Antibody Fv variants against protein ApaG

Target, protein ApaG (residues written without a prefix): MDISTPCIKCQVHSKYIEEQSEPSKNRYVFAYIITIKNLSKTTVQLMSRSWLITDSNGKQLTIEGDGVVGQQPVIEANDEYTYTSGTVIETPVGVMQGHYVMTDHKGIDFITEVDPFRLAIPNILN

Starting Fv (heavy chain H: and light chain L:, each numbered sequentially): VH: QVQLVQSGAEVKKPGASVKVSCKASGYTFTGYAIHWVRQAPGQGLEWMGYILPYNGKTKYNEKFKGKATMTSDTSASTAYMELSSLRSDDTAVYYCARNQDGSASLGYWGQGTTVTVSS VL: DIVMTQSPSTLSASVGDRVTITCKASQSIINIVAWYQQKPGKAPKLLISDFGKLQSGVPSRFSGSGSGTEFTLTISSLQPDDFATYFCQQNYNDVSTFGQGTKLEIK

This is the structural model for those sequences.
């Protein structure tokens, strides 16, 4: 029985970086700050990431790689890890989603899904 | 305190090899990549690649594939970079470095290891 | 690989001057660009990380900005301790590259 599957919660905050963006050239830059919370009683380690980014025109970008920001953080029980990265999309609104591959304290890999989150310029109204 | 302490200066002849060590302390060694950066005399910095100590995975700058080999020993919290078939233009200072927490930037640096290749 | 072309190669300036060092990327990227200071015989020191974030202990006269292909380090009022060599580094992809450096010399 895989009763050792850890409980991991990902909290995401995105931010439009106005000074780095050029709307006249369809360039919208976003930072995203991700906090990965280990709610289990055992240590986990982040191994790799996989992202799908979809803009308002339906254009998609897939990003895969080992670790995050050059790191494979070890996250102790009841602890968390926060990092910042970024992306550019061609529309003022888009969606980002994906997962991490993680390893539990026994060395067994498992998937942590990241719920879709919005990339949007501020005050996107009617 | 995060510290990266490198092995001492090396003098080698062309055709030899050299292995530089980088001993890490003050953090969980397997949680961070160790990067290697070269600086030839009077020149700028060149990123050589990194190793992820947890599973030994590496990423090399294409320029250094076949020249550099990066390894680590997790029980000793030590990363290694070996240069093979040394030439005089391999003379440089070699740094190890670790990422700043939560960033791709290199916040922690070893003191550098001078490798001199001369006949 | 994304090439970072740094200019100028050498910059002569006086204490109190405002200086700007530029790195141009060979393709459009976002500001996951770091800036380092290096003094002779020493390892580089991180000044500015991703999105222009100033590192702890670095004076507020240092700032980093940029978009697309052009990224700058600005020192608003030079101090004697600021005479050094400066490098940019892009970290947009898993393959990092440095600019060739700018030596900042006293005039």
């Amino acid at each position: 029985m895989d009763i050792s599957t850890p409980c991991i919660k990902c909290q995401v905050h995105s931010k439009y970086i106005e000074e780095q963006s050029e709307p006249s050239k369809n360039r919208y830059v976003f930072a995203y700050i991700i906090t990965i919370k280990n709610l289990s009683k055992t240590t986990v380690q982040l191994m790799s990431r996989s992202w799908l980014i979809t803009d308002s025109n339906g254009k998609q970008l897939t990003i895969e790689g080992d670790g995050v920001v050059g790191q494979q953080p070890v996250i102790e029980a009841n602890d968390e890890y926060t990092y910042t990265s970024g992306t550019v999309i061609e529309t003022p609104v888009g969606v980002m989603q994906g997962h991490y591959v993680m390893t539990d304290h026994k060395g067994i890999d498992f998937i942590t899904e990241v719920d879709p989150f919005r990339l949007a310029i501020p005050n996107i109204l009617n | 305190q995060v510290q990266l302490v490198q092995s001492g200066a090396e003098v080698k002849k062309p055709g030899a090899s050299v292995k530089v060590s980088c001993k890490a302390s003050g953090y969980t060694f397997t949680g961070y990549a160790i990067h290697w950066v070269r600086q030839a005399p009077g020149q700028g910095l060149e990123w050589m690649g990194y190793i992820l100590p947890y599973n030994g995975k590496t990423k090399y700058n294409e320029k250094f594939k076949g020249k550099a080999t990066m390894t680590s020993d997790t029980s000793a919290s030590t990363a290694y970079m070996e240069l093979s078939s040394l030439r005089s233009d391999d003379t440089a200072v070699y740094y190890c470095a670790r990422n700043q927490d939560g960033s791709a930037s290199l916040g922690y640096w070893g003191q550098g290891t001078t490798v001199t290749v001369s006949s | 690989d994304i090439v970072m072309t740094q200019s100028p190669s050498t910059l002569s300036a006086s204490v109190g001057d405002r200086v700007t060092i530029t790195c141009k990327a060979s393709q459009s990227i976002i500001n996951i660009v770091a800036w380092y200071q290096q003094k002779p015989g020493k390892a580089p020191k991180l000044l500015i990380s991703d999105f222009g974030k100033l590192q702890s202990g670095v004076p507020s006269r240092f700032s980093g900005s940029g978009s697309g292909t052009e990224f700058t380090l600005t020192i608003s009022s030079l101090q004697p301790d600021d005479f050094a060599t400066y490098f940019c580094q892009q970290n947009y992809n898993d393959v990092s590259t440095f600019g060739q450096g700018t030596k900042l010399e006293i005039k």

Every structure and every effect on binding described here comes from computation, not from experiment.

1. The mutation H:T30Y, in CDR-H1, scores level with the starting Fv, which remains the working design. Tyrosine keeps the backbone hydrogen bond to Gln45 and adds packing against Gln45 and Val74. Losses elsewhere, including the backbone bond between H:Ala33 and Gly70, may cancel that gain.

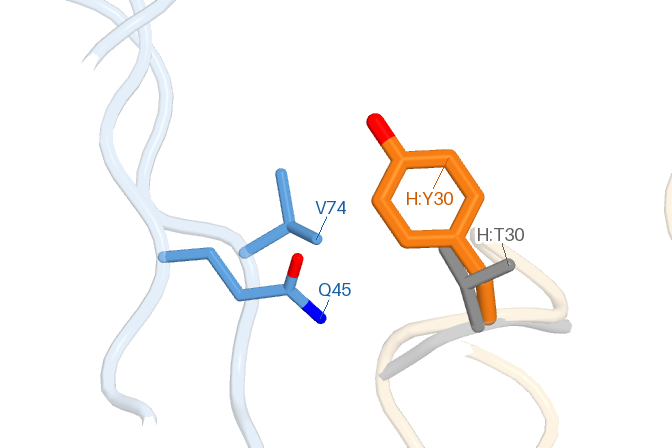
H:T30Y beside Gln45 and Val74, with the old side chain in gray, the new one in orange and target residues in blue. Each close-up shows one of several predicted models, with close polar atoms joined by dashes; the text goes by what most predictions agree on, which may be fewer bonds.

2. H:G31L, at the next position, is predicted to destabilize the complex and is dropped. The glycine backbone hydrogen-bonds to that of Gln72, whereas leucine lies against Glu76 in a shifted pose. Neighboring CDR-H1 contacts with Val74, Gln45 and Gln71 also disappear, suggesting that leucine unseats the loop.

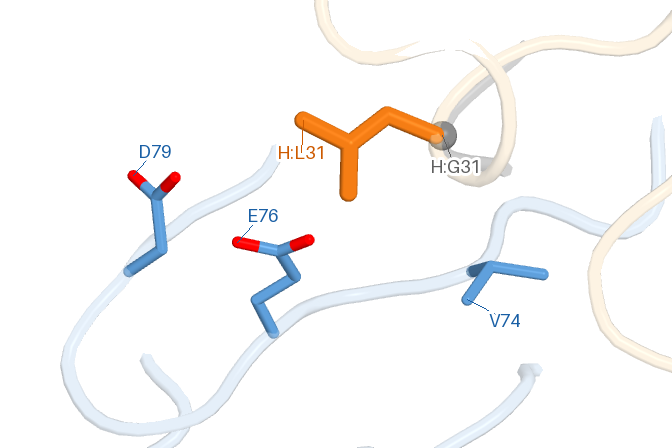
H:G31L with Val74, Glu76 and Asp79, the old binder superimposed on the new pose.

3. In CDR-H2, H:N55T is predicted to be tolerated, without displacing the working design. Asparagine only grazes Gln72, and threonine is similarly peripheral to Gln72 and Met47. In this pose, exchanging these small polar side chains probably puts little at stake.

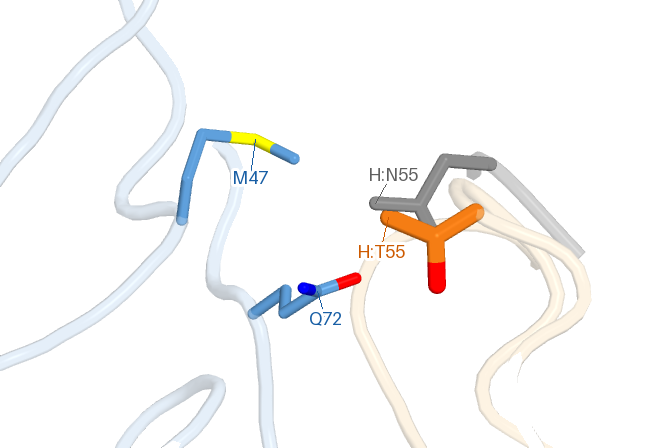
H:N55T near Met47 and Gln72.

4. The CDR-H3 candidate H:A104Q underperforms in silico and is set aside. Glutamine presses against Val69, which alanine only brushes, but the backbone bond between H:Gly102 and Thr84 is lost. The longer side chain may make its own contact at the expense of the loop's fit.

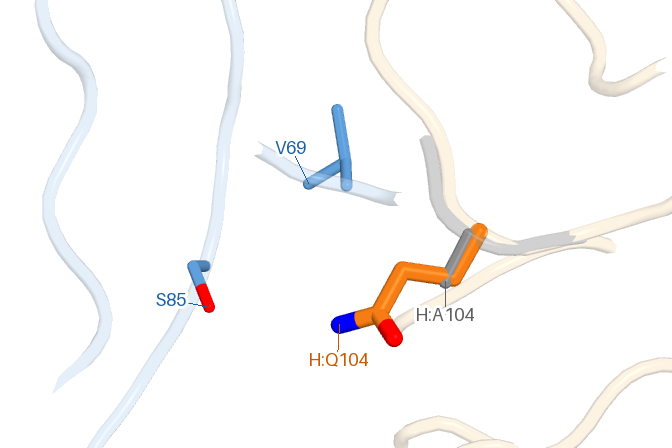
H:A104Q with Val69 and Ser85.

5. L:F51Q, in CDR-L2, is predicted to be severely damaging and is rejected. The phenylalanine ring covers a partly hydrophobic patch formed by Ile17, Ala31, Thr84 and Ser85. A flexible amide may be a poor substitute there, but the modelled complex is too uncertain to show what glutamine does.

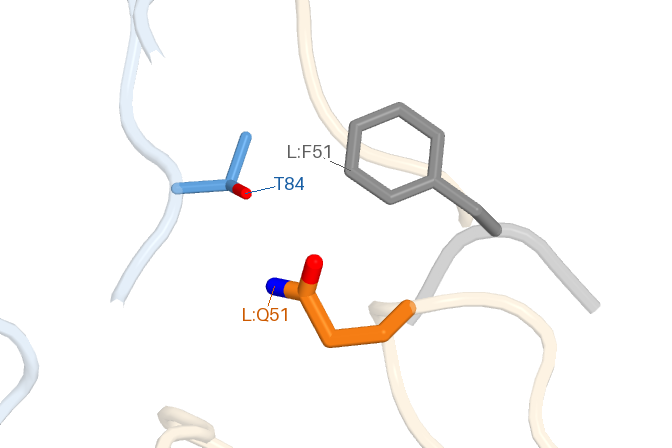
L:F51Q and Thr84, with the old binder overlaid on the new pose.

6. H:T30R scores about the same as the working design and is not adopted. Arginine trades threonine's backbone bond to Gln45 for contact with Val74 and a salt bridge to Glu76. The backbone bonds from H:Gly31 to Gln72 and H:Ala33 to Gly70 also go, plausibly offsetting the charge pairing.

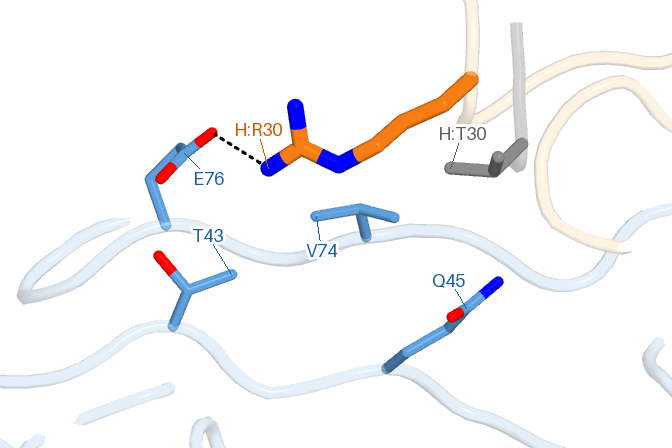
H:T30R among Thr43, Gln45, Val74 and Glu76.

7. With H:G31S, the predicted effect is neutral, so glycine stays. Serine rests against Val74 and hydrogen-bonds to its backbone, while the loop loses its main-chain links to Gln72 and Gly70. This looks like an even exchange of interactions.

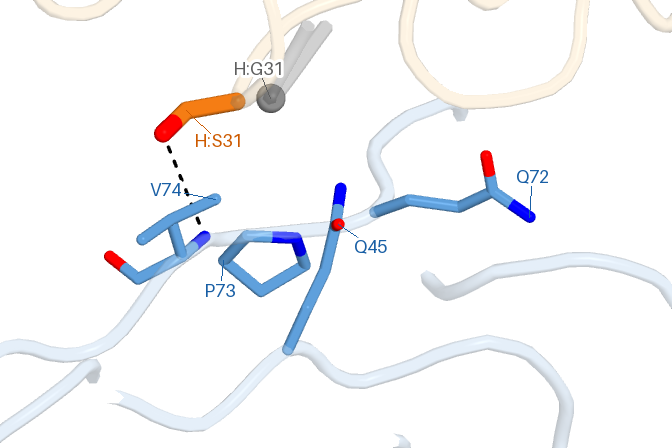
H:G31S with Gln45, Gln72, Pro73 and Val74.

8. H:G31Q is predicted to be tolerated but brings no advance. Glutamine preserves the backbone bond to Gln72, lies along Pro73 and Val74, and hydrogen-bonds to the Val74 backbone, while H:Thr28 and H:Thr30 lose contacts. Size alone therefore seems not to explain the leucine result; the ability of serine and glutamine to form side-chain hydrogen bonds may matter.

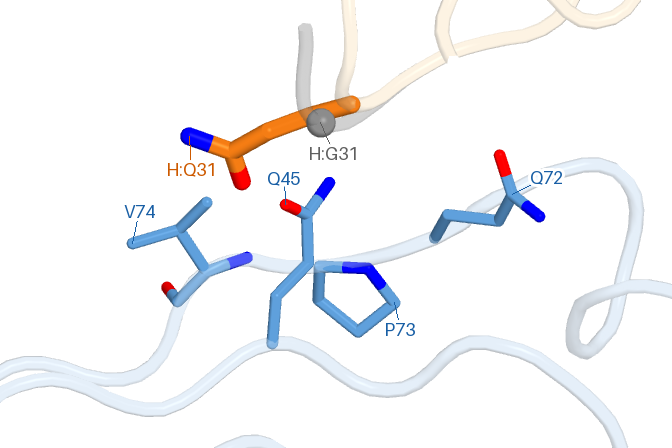
H:G31Q alongside Gln45, Gln72, Pro73 and Val74.

9. The CDR-L1 mutation L:I30L scores far below the working design and is discarded. Isoleucine sits against Val29, Gly86, Thr87 and Val88, and the leucine candidate cannot be placed reliably on the target. Because the side chains are hydrophobic isomers, the inference is that this surface is sensitive to where the chain branches.

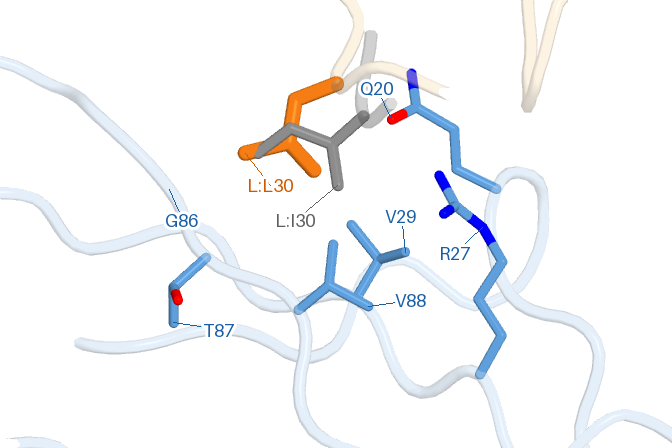
L:I30L with Gln20, Arg27, Val29, Gly86, Thr87 and Val88.

10. H:N99L, in CDR-H3, is predicted to destabilize the complex greatly, and asparagine is retained. It fits against Gly70 and Gln71, in a target loop rich in hydrogen-bonding groups. Leucine has a similar shape but no polar side-chain atoms, a possible mismatch that cannot be checked without a dependable pose.

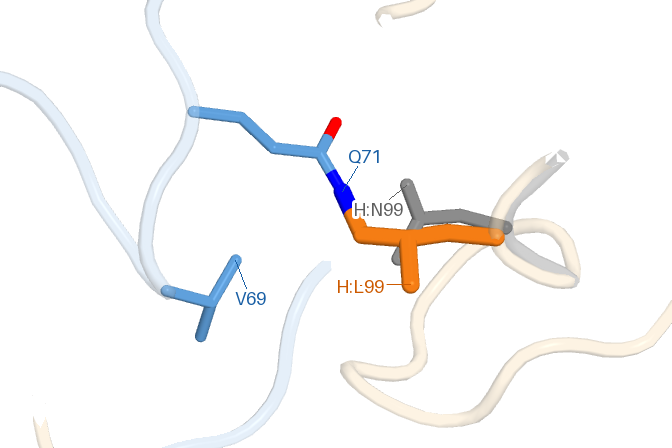
H:N99L near Val69 and Gln71, with the old binder superimposed on the new pose.

11. H:G102N scores below the working design and is not kept. This CDR-H3 glycine uses its backbone to hydrogen-bond with Gln71, Tyr81 and Thr84. Asparagine keeps the Gln71 bond, leans on Tyr81 and bonds to the Thr82 backbone, but gives up the main-chain pairing with Thr84. H:A104Q loses the same pairing, which suggests that it is valuable.

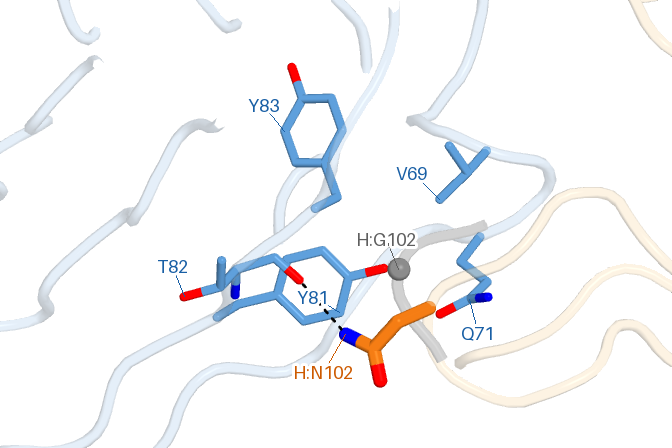
H:G102N with Val69, Gln71, Tyr81, Thr82 and Tyr83.

12. The CDR-H2 candidate H:Y54G outperforms the working design by a wide margin in silico and replaces it. Tyrosine lies against Gln45 and Met47, which glycine scarcely reaches. However, H:Asn55 now meets Met47 and hydrogen-bonds to Gln72, and H:Ala33 settles against Gly70. Although some contacts are lost, including the H:Gly102 bond to Tyr81, removing the ring appears to let its neighbors seat more closely. Glycine's backbone freedom may also help.

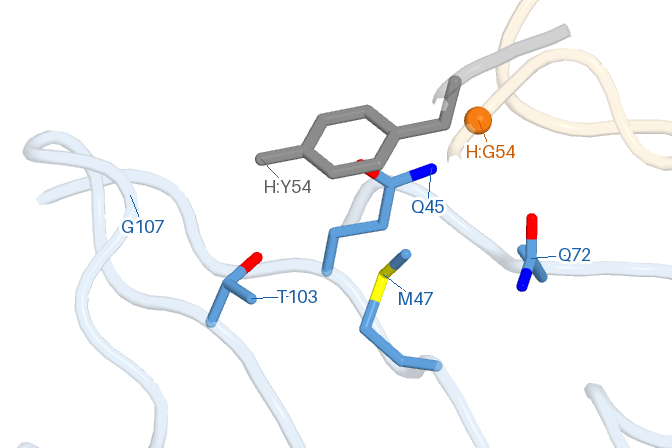
H:Y54G with target residues Gln45, Met47, Gln72, Thr103 and Gly107.

13. H:S103I, in CDR-H3, is predicted to be slightly advantageous and joins H:Y54G in the working design. Both serine and isoleucine bond to Gln71 through the backbone, so that interaction needs no hydroxyl. Elsewhere, L:Phe51 gains contact with Ser85 and H:Asn55 loses its bond to Gln72. These changes do not clearly explain the small gain.

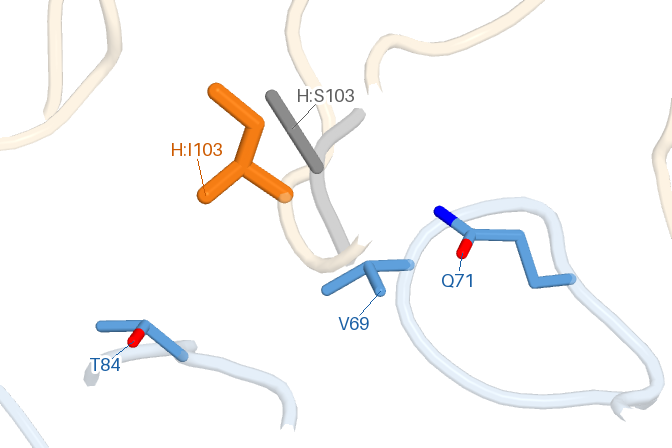
H:S103I beside Val69, Gln71 and Thr84.

14. On this background, H:G31S leaves the score essentially unchanged and is not carried forward. Serine now keeps the backbone bond that glycine makes to Gln72 and adds no contact of its own, so the two residues seem to serve the same role.

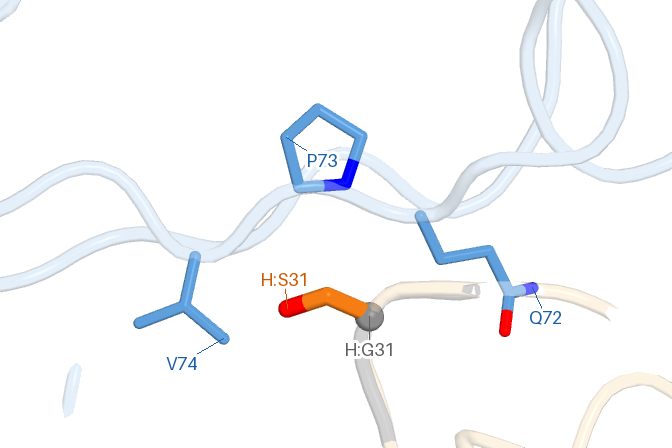
H:G31S near Gln72, Pro73 and Val74.

15. L:F51T is predicted to be tolerated, and the working design keeps phenylalanine. Threonine exchanges the ring's packing for a hydrogen bond to Gln20, while L:Asn31 gains contact with Gly86 and Thr87, perhaps in compensation. An aromatic ring thus appears dispensable here. The contrast with L:F51Q could reflect either the side chain or the intervening heavy-chain mutations.

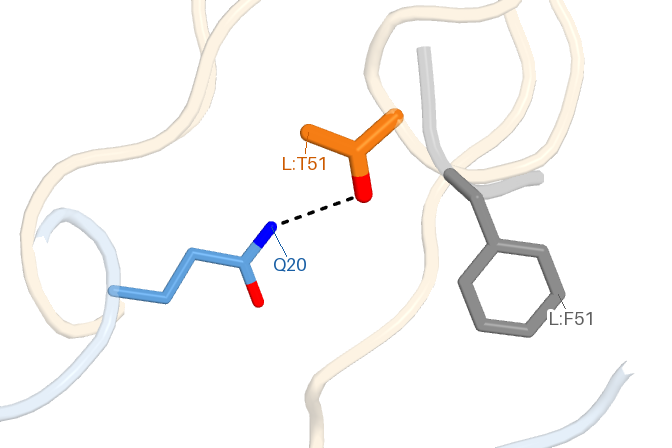
L:F51T with Gln20.

16. H:T30I is predicted to stabilize the complex and enters the working design. Isoleucine retains threonine's β-branching and the backbone bond to Gln45, and adds hydrophobic contact with Val74. Tyrosine and arginine also reach Val74, but at the cost of other contacts. Isoleucine's advantage may be that it disturbs nothing else, although it is tested on a different background.

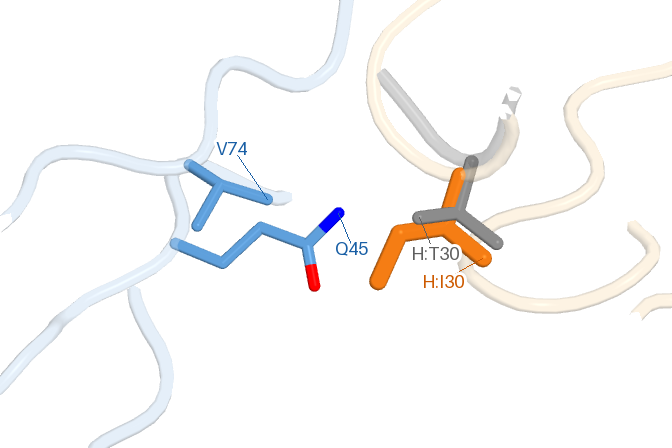
H:T30I beside Gln45 and Val74.

17. Next to H:Ile30, H:G31S scores on a par with the working design, which stands. Serine keeps the backbone bond to Gln72 and adds a hydrogen bond to the Val74 backbone. The cost of stripping water from the polar groups may absorb the benefit.

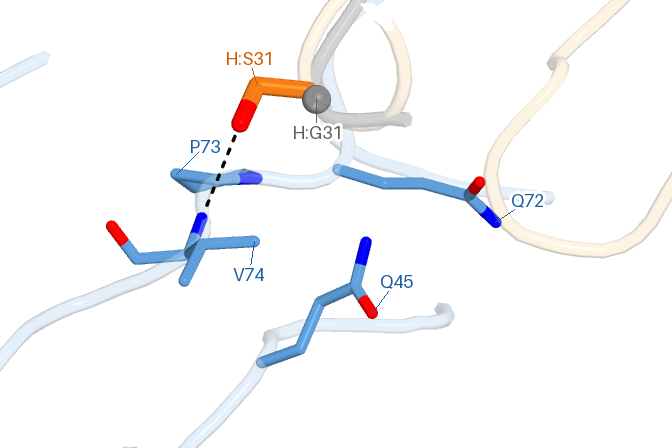
H:G31S among Gln45, Gln72, Pro73 and Val74.

The best design combines H:T30I, H:Y54G and H:S103I, scores far above the start and has a confidently predicted interface: VH: QVQLVQSGAEVKKPGASVKVSCKASGYTFIGYAIHWVRQAPGQGLEWMGYILPGNGKTKYNEKFKGKATMTSDTSASTAYMELSSLRSDDTAVYYCARNQDGIASLGYWGQGTTVTVSS VL: DIVMTQSPSTLSASVGDRVTITCKASQSIINIVAWYQQKPGKAPKLLISDFGKLQSGVPSRFSGSGSGTEFTLTISSLQPDDFATYFCQQNYNDVSTFGQGTKLEIK

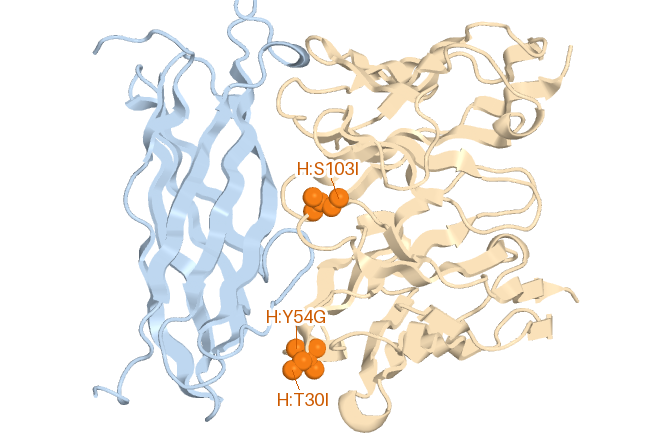
The final complex, with ApaG in pale blue, the Fv in pale orange and the side chains that differ from the start as orange spheres.

Against ApaG, the predictions favor a binder that holds the Gly70–Gln72 loop through the backbones of H:Gly31, H:Ala33, H:Gln100, H:Gly102 and H:Ile103. Salt bridges from H:Lys57 to Asp66 and L:Asp94 to Arg49 accompany this network, though neither is tested by mutation. CDR-H3 fares better with asparagine at H:99, glycine at H:102 and alanine at H:104 than with the substitutes tried. Glycine at H:54 is strongly preferred to tyrosine, isoleucine suits H:30 beside Val74, and isoleucine has a slight edge at H:103. Position H:31 accepts glycine, serine or glutamine.

In the light chain, the predictions favor keeping isoleucine at L:30 and phenylalanine at L:51, where threonine is also tolerated with the improved heavy chain. On the starting background, they argue most strongly against leucine at L:30 or H:99 and glutamine at L:51, and also against leucine at H:31 and added bulk at H:102 or H:104. Overall, they favor new side-chain contacts that leave the main-chain pairing with the target intact.